# An antibody Fv against a helical face of a metal-sensing repressor

The site poses a problem of mixed chemistry: leucines, valines and phenylalanines share a helical surface with glutamates and glutamines. A binder must cover the apolar side chains without depriving their polar neighbours of water or hydrogen-bond partners. The target is a metal-sensing transcriptional repressor from a Candidatus Dojkabacteria bacterium. All structures and effects described here are predicted, and none is measured.

Target sequence: MDNCKKFNSQINRISGQVNGISKMIDSGRPVSEIVNQISAARAALSRLAVDLLKNESSACFSQEQVESQQKKFEELVTNFFKIT

Starting Fv: VH: QVQLLESGGKLVKPGGSLRLSCAASGFTFSNYYMIWIRQAPGKGLEWISYINPGGNKKIYADSLMGRFTISRDNAKNSLYLQMNSLRTEDTAVYYCARALVFSLYPFLPYILFQHWGQGTLVTVSS VL: DIVMTQSPLSLPVTPGEPASISCRSSQSVLELLGLTFLEWYLQKPGQSPQLLIYLVSNRASGVPDRFSGSGSGTDFTLKISRVEAEDAGVYYCMQTDVSKLTFGGGTKVEIK

Modelled complex:
Amino acid sequence: MDNCKKFNSQINRISGQVNGISKMIDSGRPVSEIVNQISAARAALSRLAVDLLKNESSACFSQEQVESQQKKFEELVTNFFKIT
Amino acid sequence: QVQLLESGGKLVKPGGSLRLSCAASGFTFSNYYMIWIRQAPGKGLEWISYINPGGNKKIYADSLMGRFTISRDNAKNSLYLQMNSLRTEDTAVYYCARALVFSLYPFLPYILFQHWGQGTLVTVSS
Amino acid sequence: DIVMTQSPLSLPVTPGEPASISCRSSQSVLELLGLTFLEWYLQKPGQSPQLLIYLVSNRASGVPDRFSGSGSGTDFTLKISRVEAEDAGVYYCMQTDVSKLTFGGGTKVEIK
């Protein structure tokens, strides 16, 4: 049930990526580096969306847990678009 | 476990009306978009309508020409389809489905049908 | 409205042989966050449809790895590497646009 563990770790990793982008902007890093990090975070969000869909069909999670994952994902997407 | 059970399908004359119900269990009904899809005998699948969790955003296939109304009662975990001015071409099995929905962009949900009911048959004939 | 055209309409297949089903859309299928909103559903005889493939190439839970999806833009393909008896049924592609959903006309896979 590898997907069960991956969703939680992916959330944490992507949160770190989004926070890292904010820090790069604040510190005036080169635009090309910021764009690359935005692209990486977007790709990670895409993968997390697929993992959320897999968890919906998985025996790993209750419906309540899946709904909680959906809420966390939506918060992360919202934060991503706020800083970009 | 997610369960969806359609009911109300029966024989009706052209021009008549009919209300379909879909009873839901095994999930938090009020959190999900709900969908109606139909299948005429020997034909393919046709999307009819969906409704948002709050019940205030309703989208219909253009082919219905305002004859059908989707609604929900979150207190009763029930989805409805009111069908008016029925025509012989409305003869079909009607399915309800639960959509997995989340925002991939603010105010732009992705909709996917992972759970379907067994269907209820509506026959429109003289 | 987007039109989804499937071919072939009927596909008789010998067990153990590969199968390939085409789905073409009249316009590019919606893509957001690098994800293309194209799905495949299977309706086995006497059953409700079931999700088979989502977002072009992702298998739904319990779907064997002999099923694969591919494509982009307007041209999408579902492949079964070795067809088995339980694969019989009608396969539908579906696109989702912001407010509208469209199914293809279906491809009936028959096992000889």

Numbering is sequential along each chain. Binder residues are marked heavy or light, and unmarked residues belong to the target. Each round edits the reference, the best design so far.

## Heavy CDR-H3 and the apolar face

Round 1. With heavy S103K/Y105Q, the binder is predicted to hold the target more avidly. Heavy 103 trades a backbone hydrogen bond to E74 for packing against it, while heavy Q105 rests on F81 as the tyrosine did. Light L33 also reaches F80. Lysine may suit the acidic surroundings, although no salt bridge appears and neither edit is tested alone. Both enter the reference.

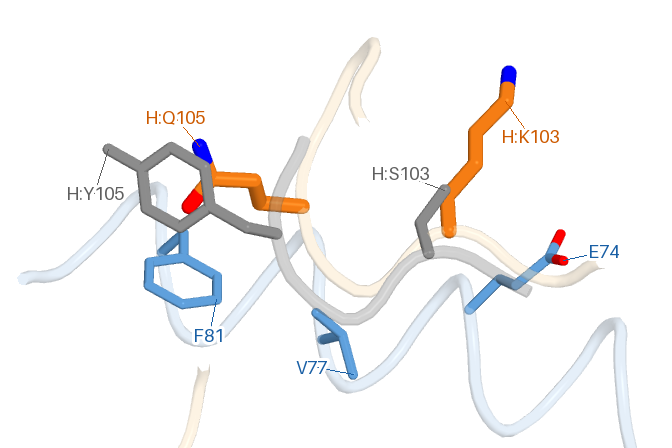
Heavy S103K/Y105Q beside E74, V77 and F81, with old side chains gray, new ones orange and target residues blue. Dashes in these pictures mark polar contacts in a single prediction; the discussion ignores those that don't recur across predictions.

Round 2. Heavy L100T/L112A gives a computed binder far looser than the reference. Heavy L100 packed against L53 and E56, and heavy L112 grazed L53; the variant has no reliable placement. Shortening both leucines plausibly uncovers L53, but their shares of the loss are unknown.

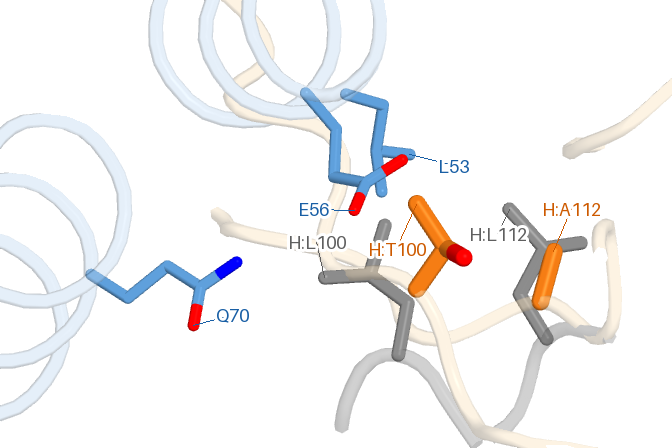
Heavy L100T/L112A laid onto the reference pose, near L53, E56 and Q70.

Round 3. By the model's reckoning, heavy F102D with light L35V is a much weaker binder. The phenylalanine lay against L52, L53 and F73, and the leucine against S46. No dependable complex emerges. A carboxylate would be costly to bury in that apolar patch, though the light edit may also contribute.

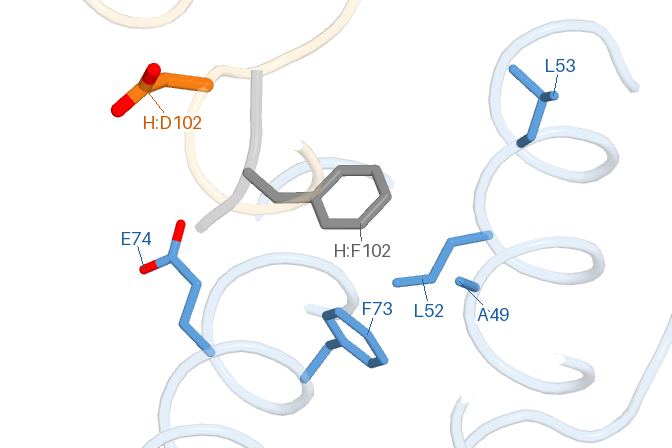
Heavy F102D with A49, L52, L53, F73 and E74.

Round 4. With heavy L100F, the binder is expected to bind more avidly. The ring keeps the leucine's contacts with L53 and E56 and extends to L52, V66 and Q70, suggesting that it fills space left open before. Heavy L104 gains V77, while heavy Y32 loses a hydrogen bond to Q63. The edit is carried forward.

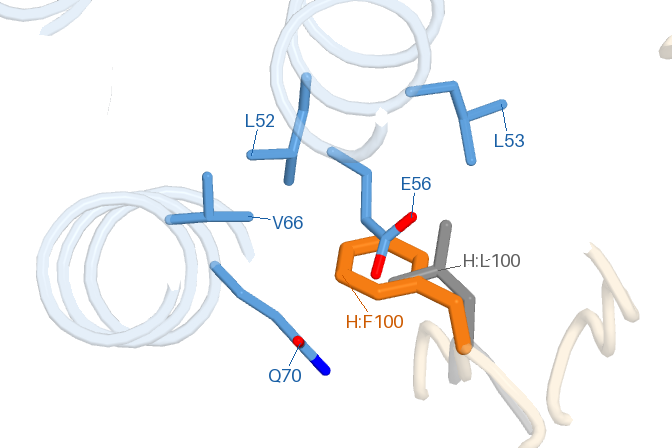
Heavy L100F among L52, L53, E56, V66 and Q70.

Round 5. Heavy F100Q comes out looser than the reference in the prediction. Glutamine still meets L53 and adds a hydrogen bond to E56, but gives up L52, V66 and Q70. Heavy K103 also loses the backbone bond to E74 that it makes in this reference. The new polar contact apparently cannot repay the lost packing.

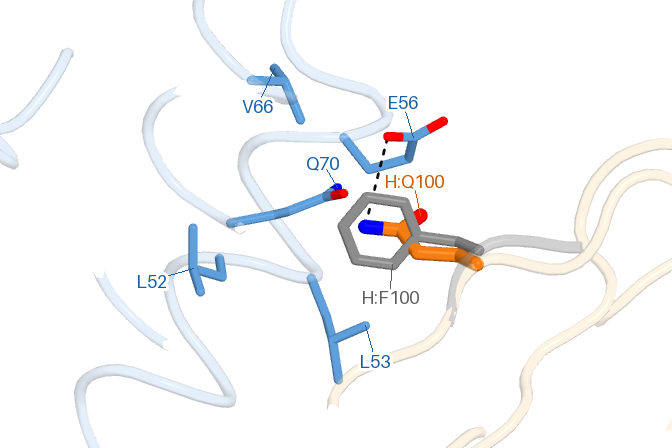
Heavy F100Q among L52, L53, E56, V66 and Q70.

## The polar edge at E56 and S57

Round 6. The model rates light S61N about as good a binder as the reference. Serine and asparagine both only brush S57, so this CDR-L2 position probably stays mostly in water, where either is comfortable. The reference is unchanged.

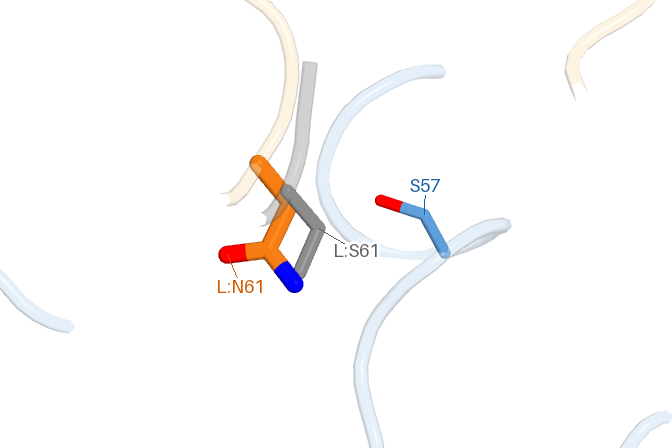
Light S61N next to S57.

Round 7. With heavy R98Y/F102M, predicted binding stays much as before. Tyrosine replaces the arginine's salt bridge to E56 with a hydrogen bond and drops its bond to Q63. Methionine covers A49, L52, L53 and F73, as phenylalanine did, so a flexible apolar chain seems able to stand in for the ring. Neither edit is kept.

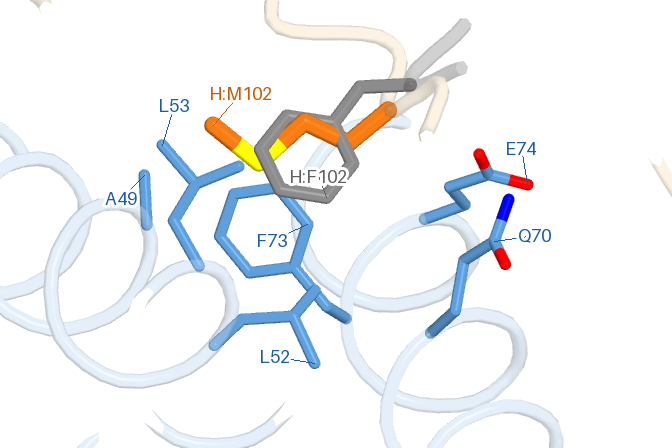
Heavy F102M with A49, L52, L53, Q70, F73 and E74.

Round 8. Heavy F100L/Q114H yields a looser modelled complex. Leucine retains L53, E56 and Q70 but falls short of L52 and V66. Histidine leans on E56 and S57, where glutamine hydrogen-bonded to E56. Round 4 points to the missing ring as a likely cause, leaving the histidine's effect unresolved.

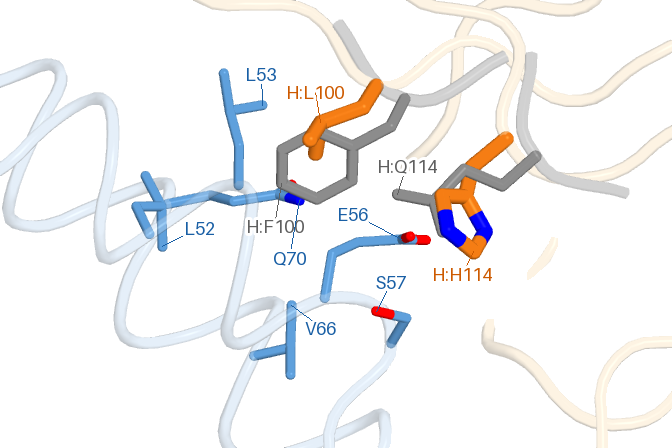
Heavy F100L/Q114H with L52, L53, E56, S57, V66 and Q70.

## Around S46 and the light-chain loops

Round 9. By the model's estimate, heavy K103G with light G34I binds more weakly. Heavy G103 keeps the backbone bond to E74, and light I34 packs against S46, which the glycine only skirted. Heavy L104 loses F73. The contacts explain little; added flexibility in heavy CDR-H3 or strain in light CDR-L1 could be responsible.

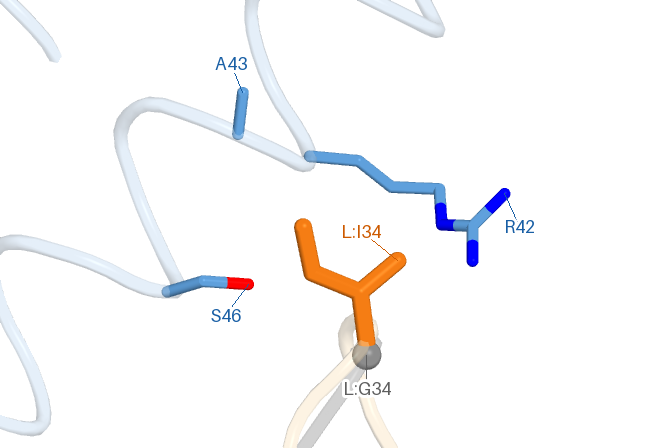
Light G34I beside R42, A43 and S46.

Round 10. With light L35T/S61A, the binder is predicted to bind far less avidly, and its position becomes uncertain. Light L35 packed against S46, whereas light S61 hardly met S57. Since light 61 tolerated asparagine, suspicion falls on the shorter, β-branched residue at light 35. That would fit round 3, but neither round isolates it.

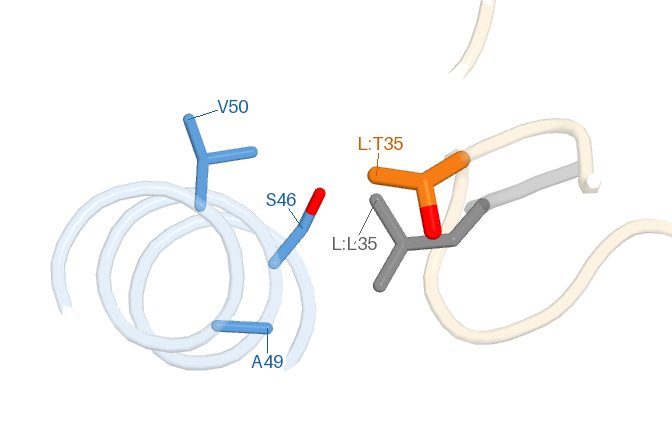
Light L35T near S46, A49 and V50.

Round 11. Light L55R/S61T is computed to be much looser than the reference. Light L55 helped cover L53, and light S61 lay at the fringe by S57; the variant cannot be placed with confidence. A long, charged arginine beside L53 is the likelier problem, although the threonine is not ruled out.

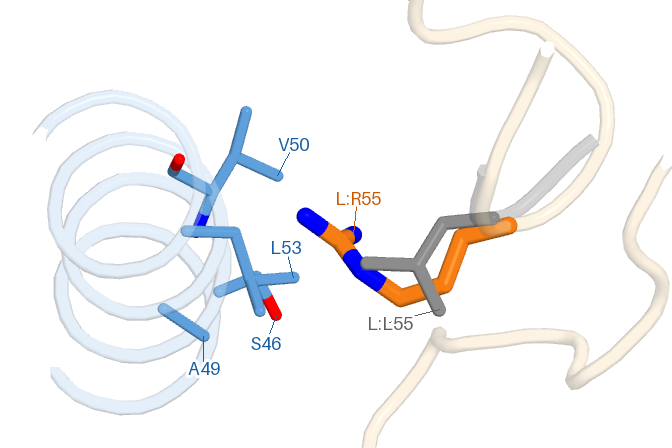
Light L55R laid onto the reference pose, near S46, A49, V50 and L53.

## Heavy CDR-H1 and CDR-H3, from Q63 to E74

Round 12. The model makes heavy G26D/F102N a far weaker binder, with no trustworthy pose. Heavy G26 only grazed Q63, while heavy F102 covered A49, L52, L53 and F73. Together with rounds 3 and 7, this suggests that heavy 102 needs a sizeable apolar side chain, though each test includes a second edit.

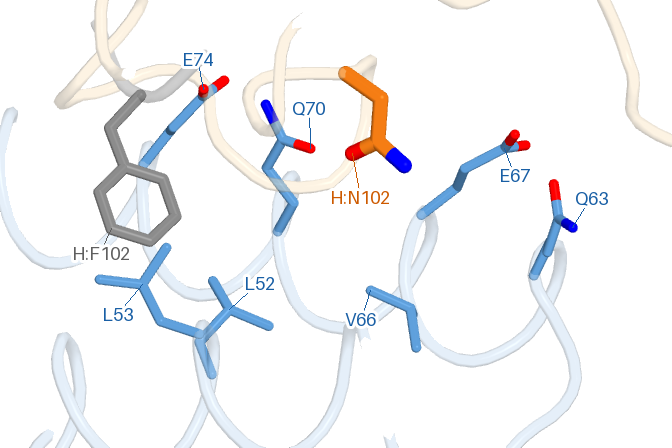
Heavy F102N laid onto the reference pose, with L52, L53, Q63, V66, E67, Q70 and E74.

Round 13. With heavy F100L/K103N, the binder is expected to bind less avidly. Leucine keeps only L53 from the ring's contacts, and asparagine sits loosely by E74 without the backbone bond. Heavy V101 also loses its backbone bond to Q70. New hydrogen bonds from heavy T28 to E67 do not appear to offset a less well seated CDR-H3.

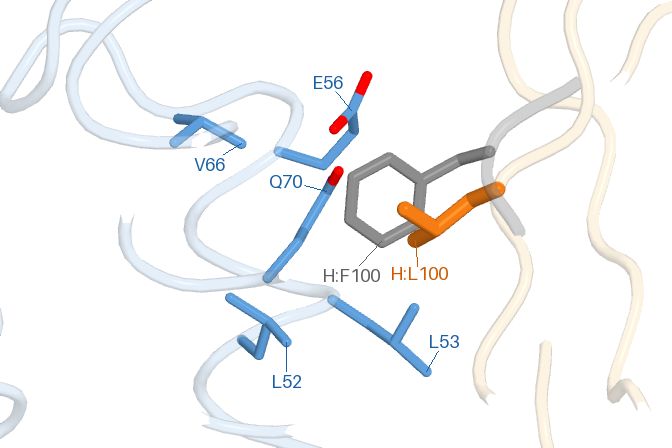
Heavy F100L with L52, L53, E56, V66 and Q70.

Round 14. Heavy F27L/R98L is on par with the reference in the calculation. Neither leucine holds a lasting target contact, so the arginine's salt bridge to E56, its bond to Q63 and the phenylalanine's faint touch on Q63 all disappear. Heavy Y32 picks up Q63. As in round 7, the salt bridge seems dispensable, perhaps because water competes for it. The reference stands.

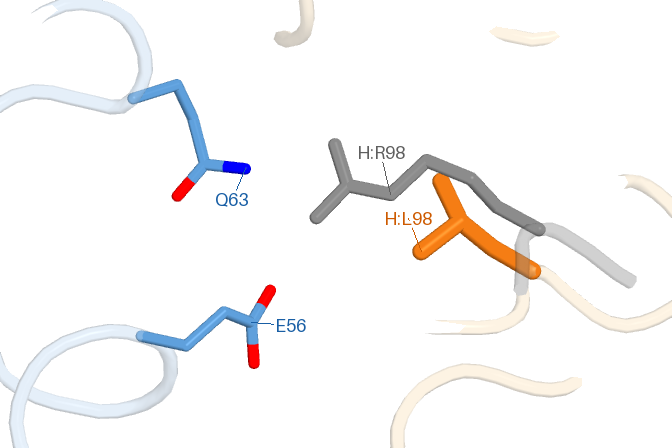
Heavy R98L beside E56 and Q63.

## The flanks and centre of the site

Round 15. By the model's reckoning, light L33I/T96E is a much stronger binder. Isoleucine keeps the leucine's packing on L45, F80 and F81 and its backbone bond to S46, but loses V77. Light 96 makes no persistent target contact before or after. Heavy T28 gains hydrogen bonds to Q63, and light L55 leaves L53. These contacts do not explain so large a gain, which could stem from loop shape or charge. The pair enters the reference, with neither edit credited alone.

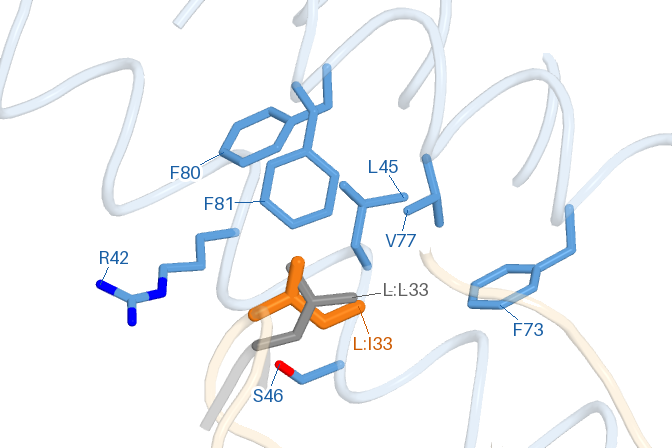
Light L33I with R42, L45, S46, F73, V77, F80 and F81.

Round 16. With heavy T28S, the binder is predicted to bind about as before. Serine preserves both the backbone and side-chain hydrogen bonds to Q63, so threonine's methyl group seems to add little. Threonine stays.

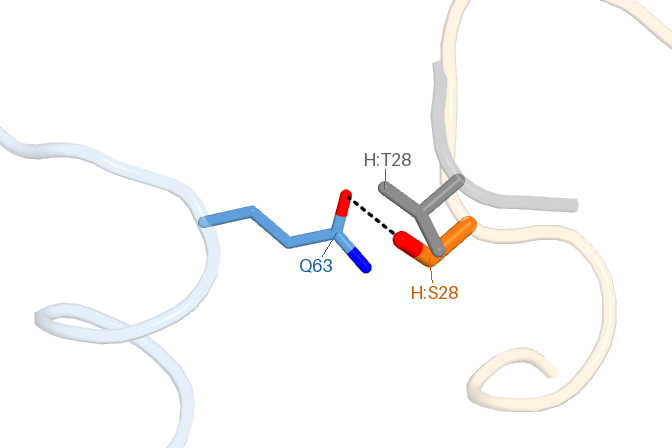
Heavy T28S next to Q63.

Round 17. Heavy F100L/L104F is computed to be looser than the reference. Heavy 100 gives up L52, V66 and Q70, while heavy 104 keeps F73 and exchanges V77 for A49. The bonds from heavy T28 to Q63 and the heavy R98 salt bridge also go. A ring at heavy 104 apparently does not make up for the one removed from heavy 100.

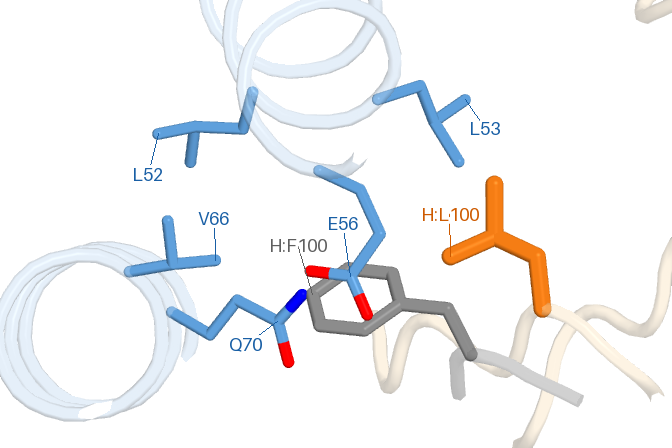
Heavy F100L among L52, L53, E56, V66 and Q70.

## What the site asks of a binder

The best design is that of round 15, carrying heavy L100F/S103K/Y105Q and light L33I/T96E. It is predicted to bind far better than the start, with a confidently modelled interface.

Final Fv: VH: QVQLLESGGKLVKPGGSLRLSCAASGFTFSNYYMIWIRQAPGKGLEWISYINPGGNKKIYADSLMGRFTISRDNAKNSLYLQMNSLRTEDTAVYYCARAFVFKLQPFLPYILFQHWGQGTLVTVSS VL: DIVMTQSPLSLPVTPGEPASISCRSSQSVLELIGLTFLEWYLQKPGQSPQLLIYLVSNRASGVPDRFSGSGSGTDFTLKISRVEAEDAGVYYCMQEDVSKLTFGGGTKVEIK

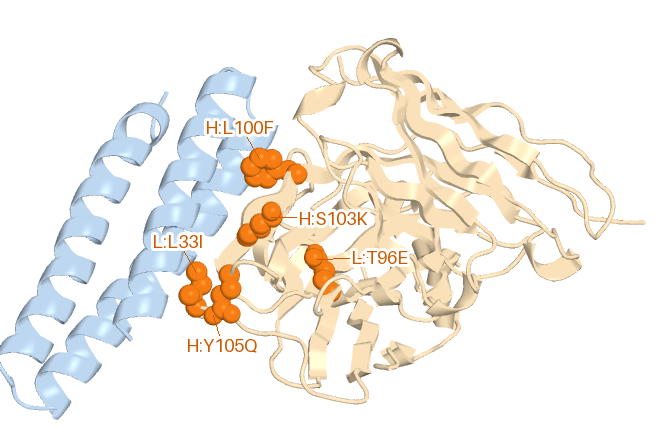
The final complex, with the target pale blue, the binder pale orange and side chains that differ from the start as orange spheres.

The predictions favor an apolar centre built around L52, L53 and F73. The clearest preference is phenylalanine at heavy 100, which reaches L52 and V66 where leucine and glutamine do not. Heavy 102 appears to need apolar bulk, either phenylalanine or methionine. Heavy L104 covers F73 and V77, while heavy Y110, heavy L112 and light Y54 close around L53.

Toward the end of the site, the favored design sets light I33 against L45, F80 and F81, light L35 against S46 and heavy Q105 against F81. Backbone bonds run from heavy V101 to Q70, heavy K103 to E74 and light I33 to S46. Heavy K103, heavy Q105, light I33 and light E96 are supported only in the pairs that introduced them. The polar rim is more forgiving: heavy 28 accepts either small hydroxyl residue, light 61 accepts asparagine, and heavy 98 need not be charged.

The predictions disfavor small polar or charged residues at heavy 102, shorter β-branched residues at light 35, arginine at light 55 and trimming heavy 100 and 112 together, though all of this rests on paired edits. Above all, they argue against trading central packing for a hydrogen bond at the edge.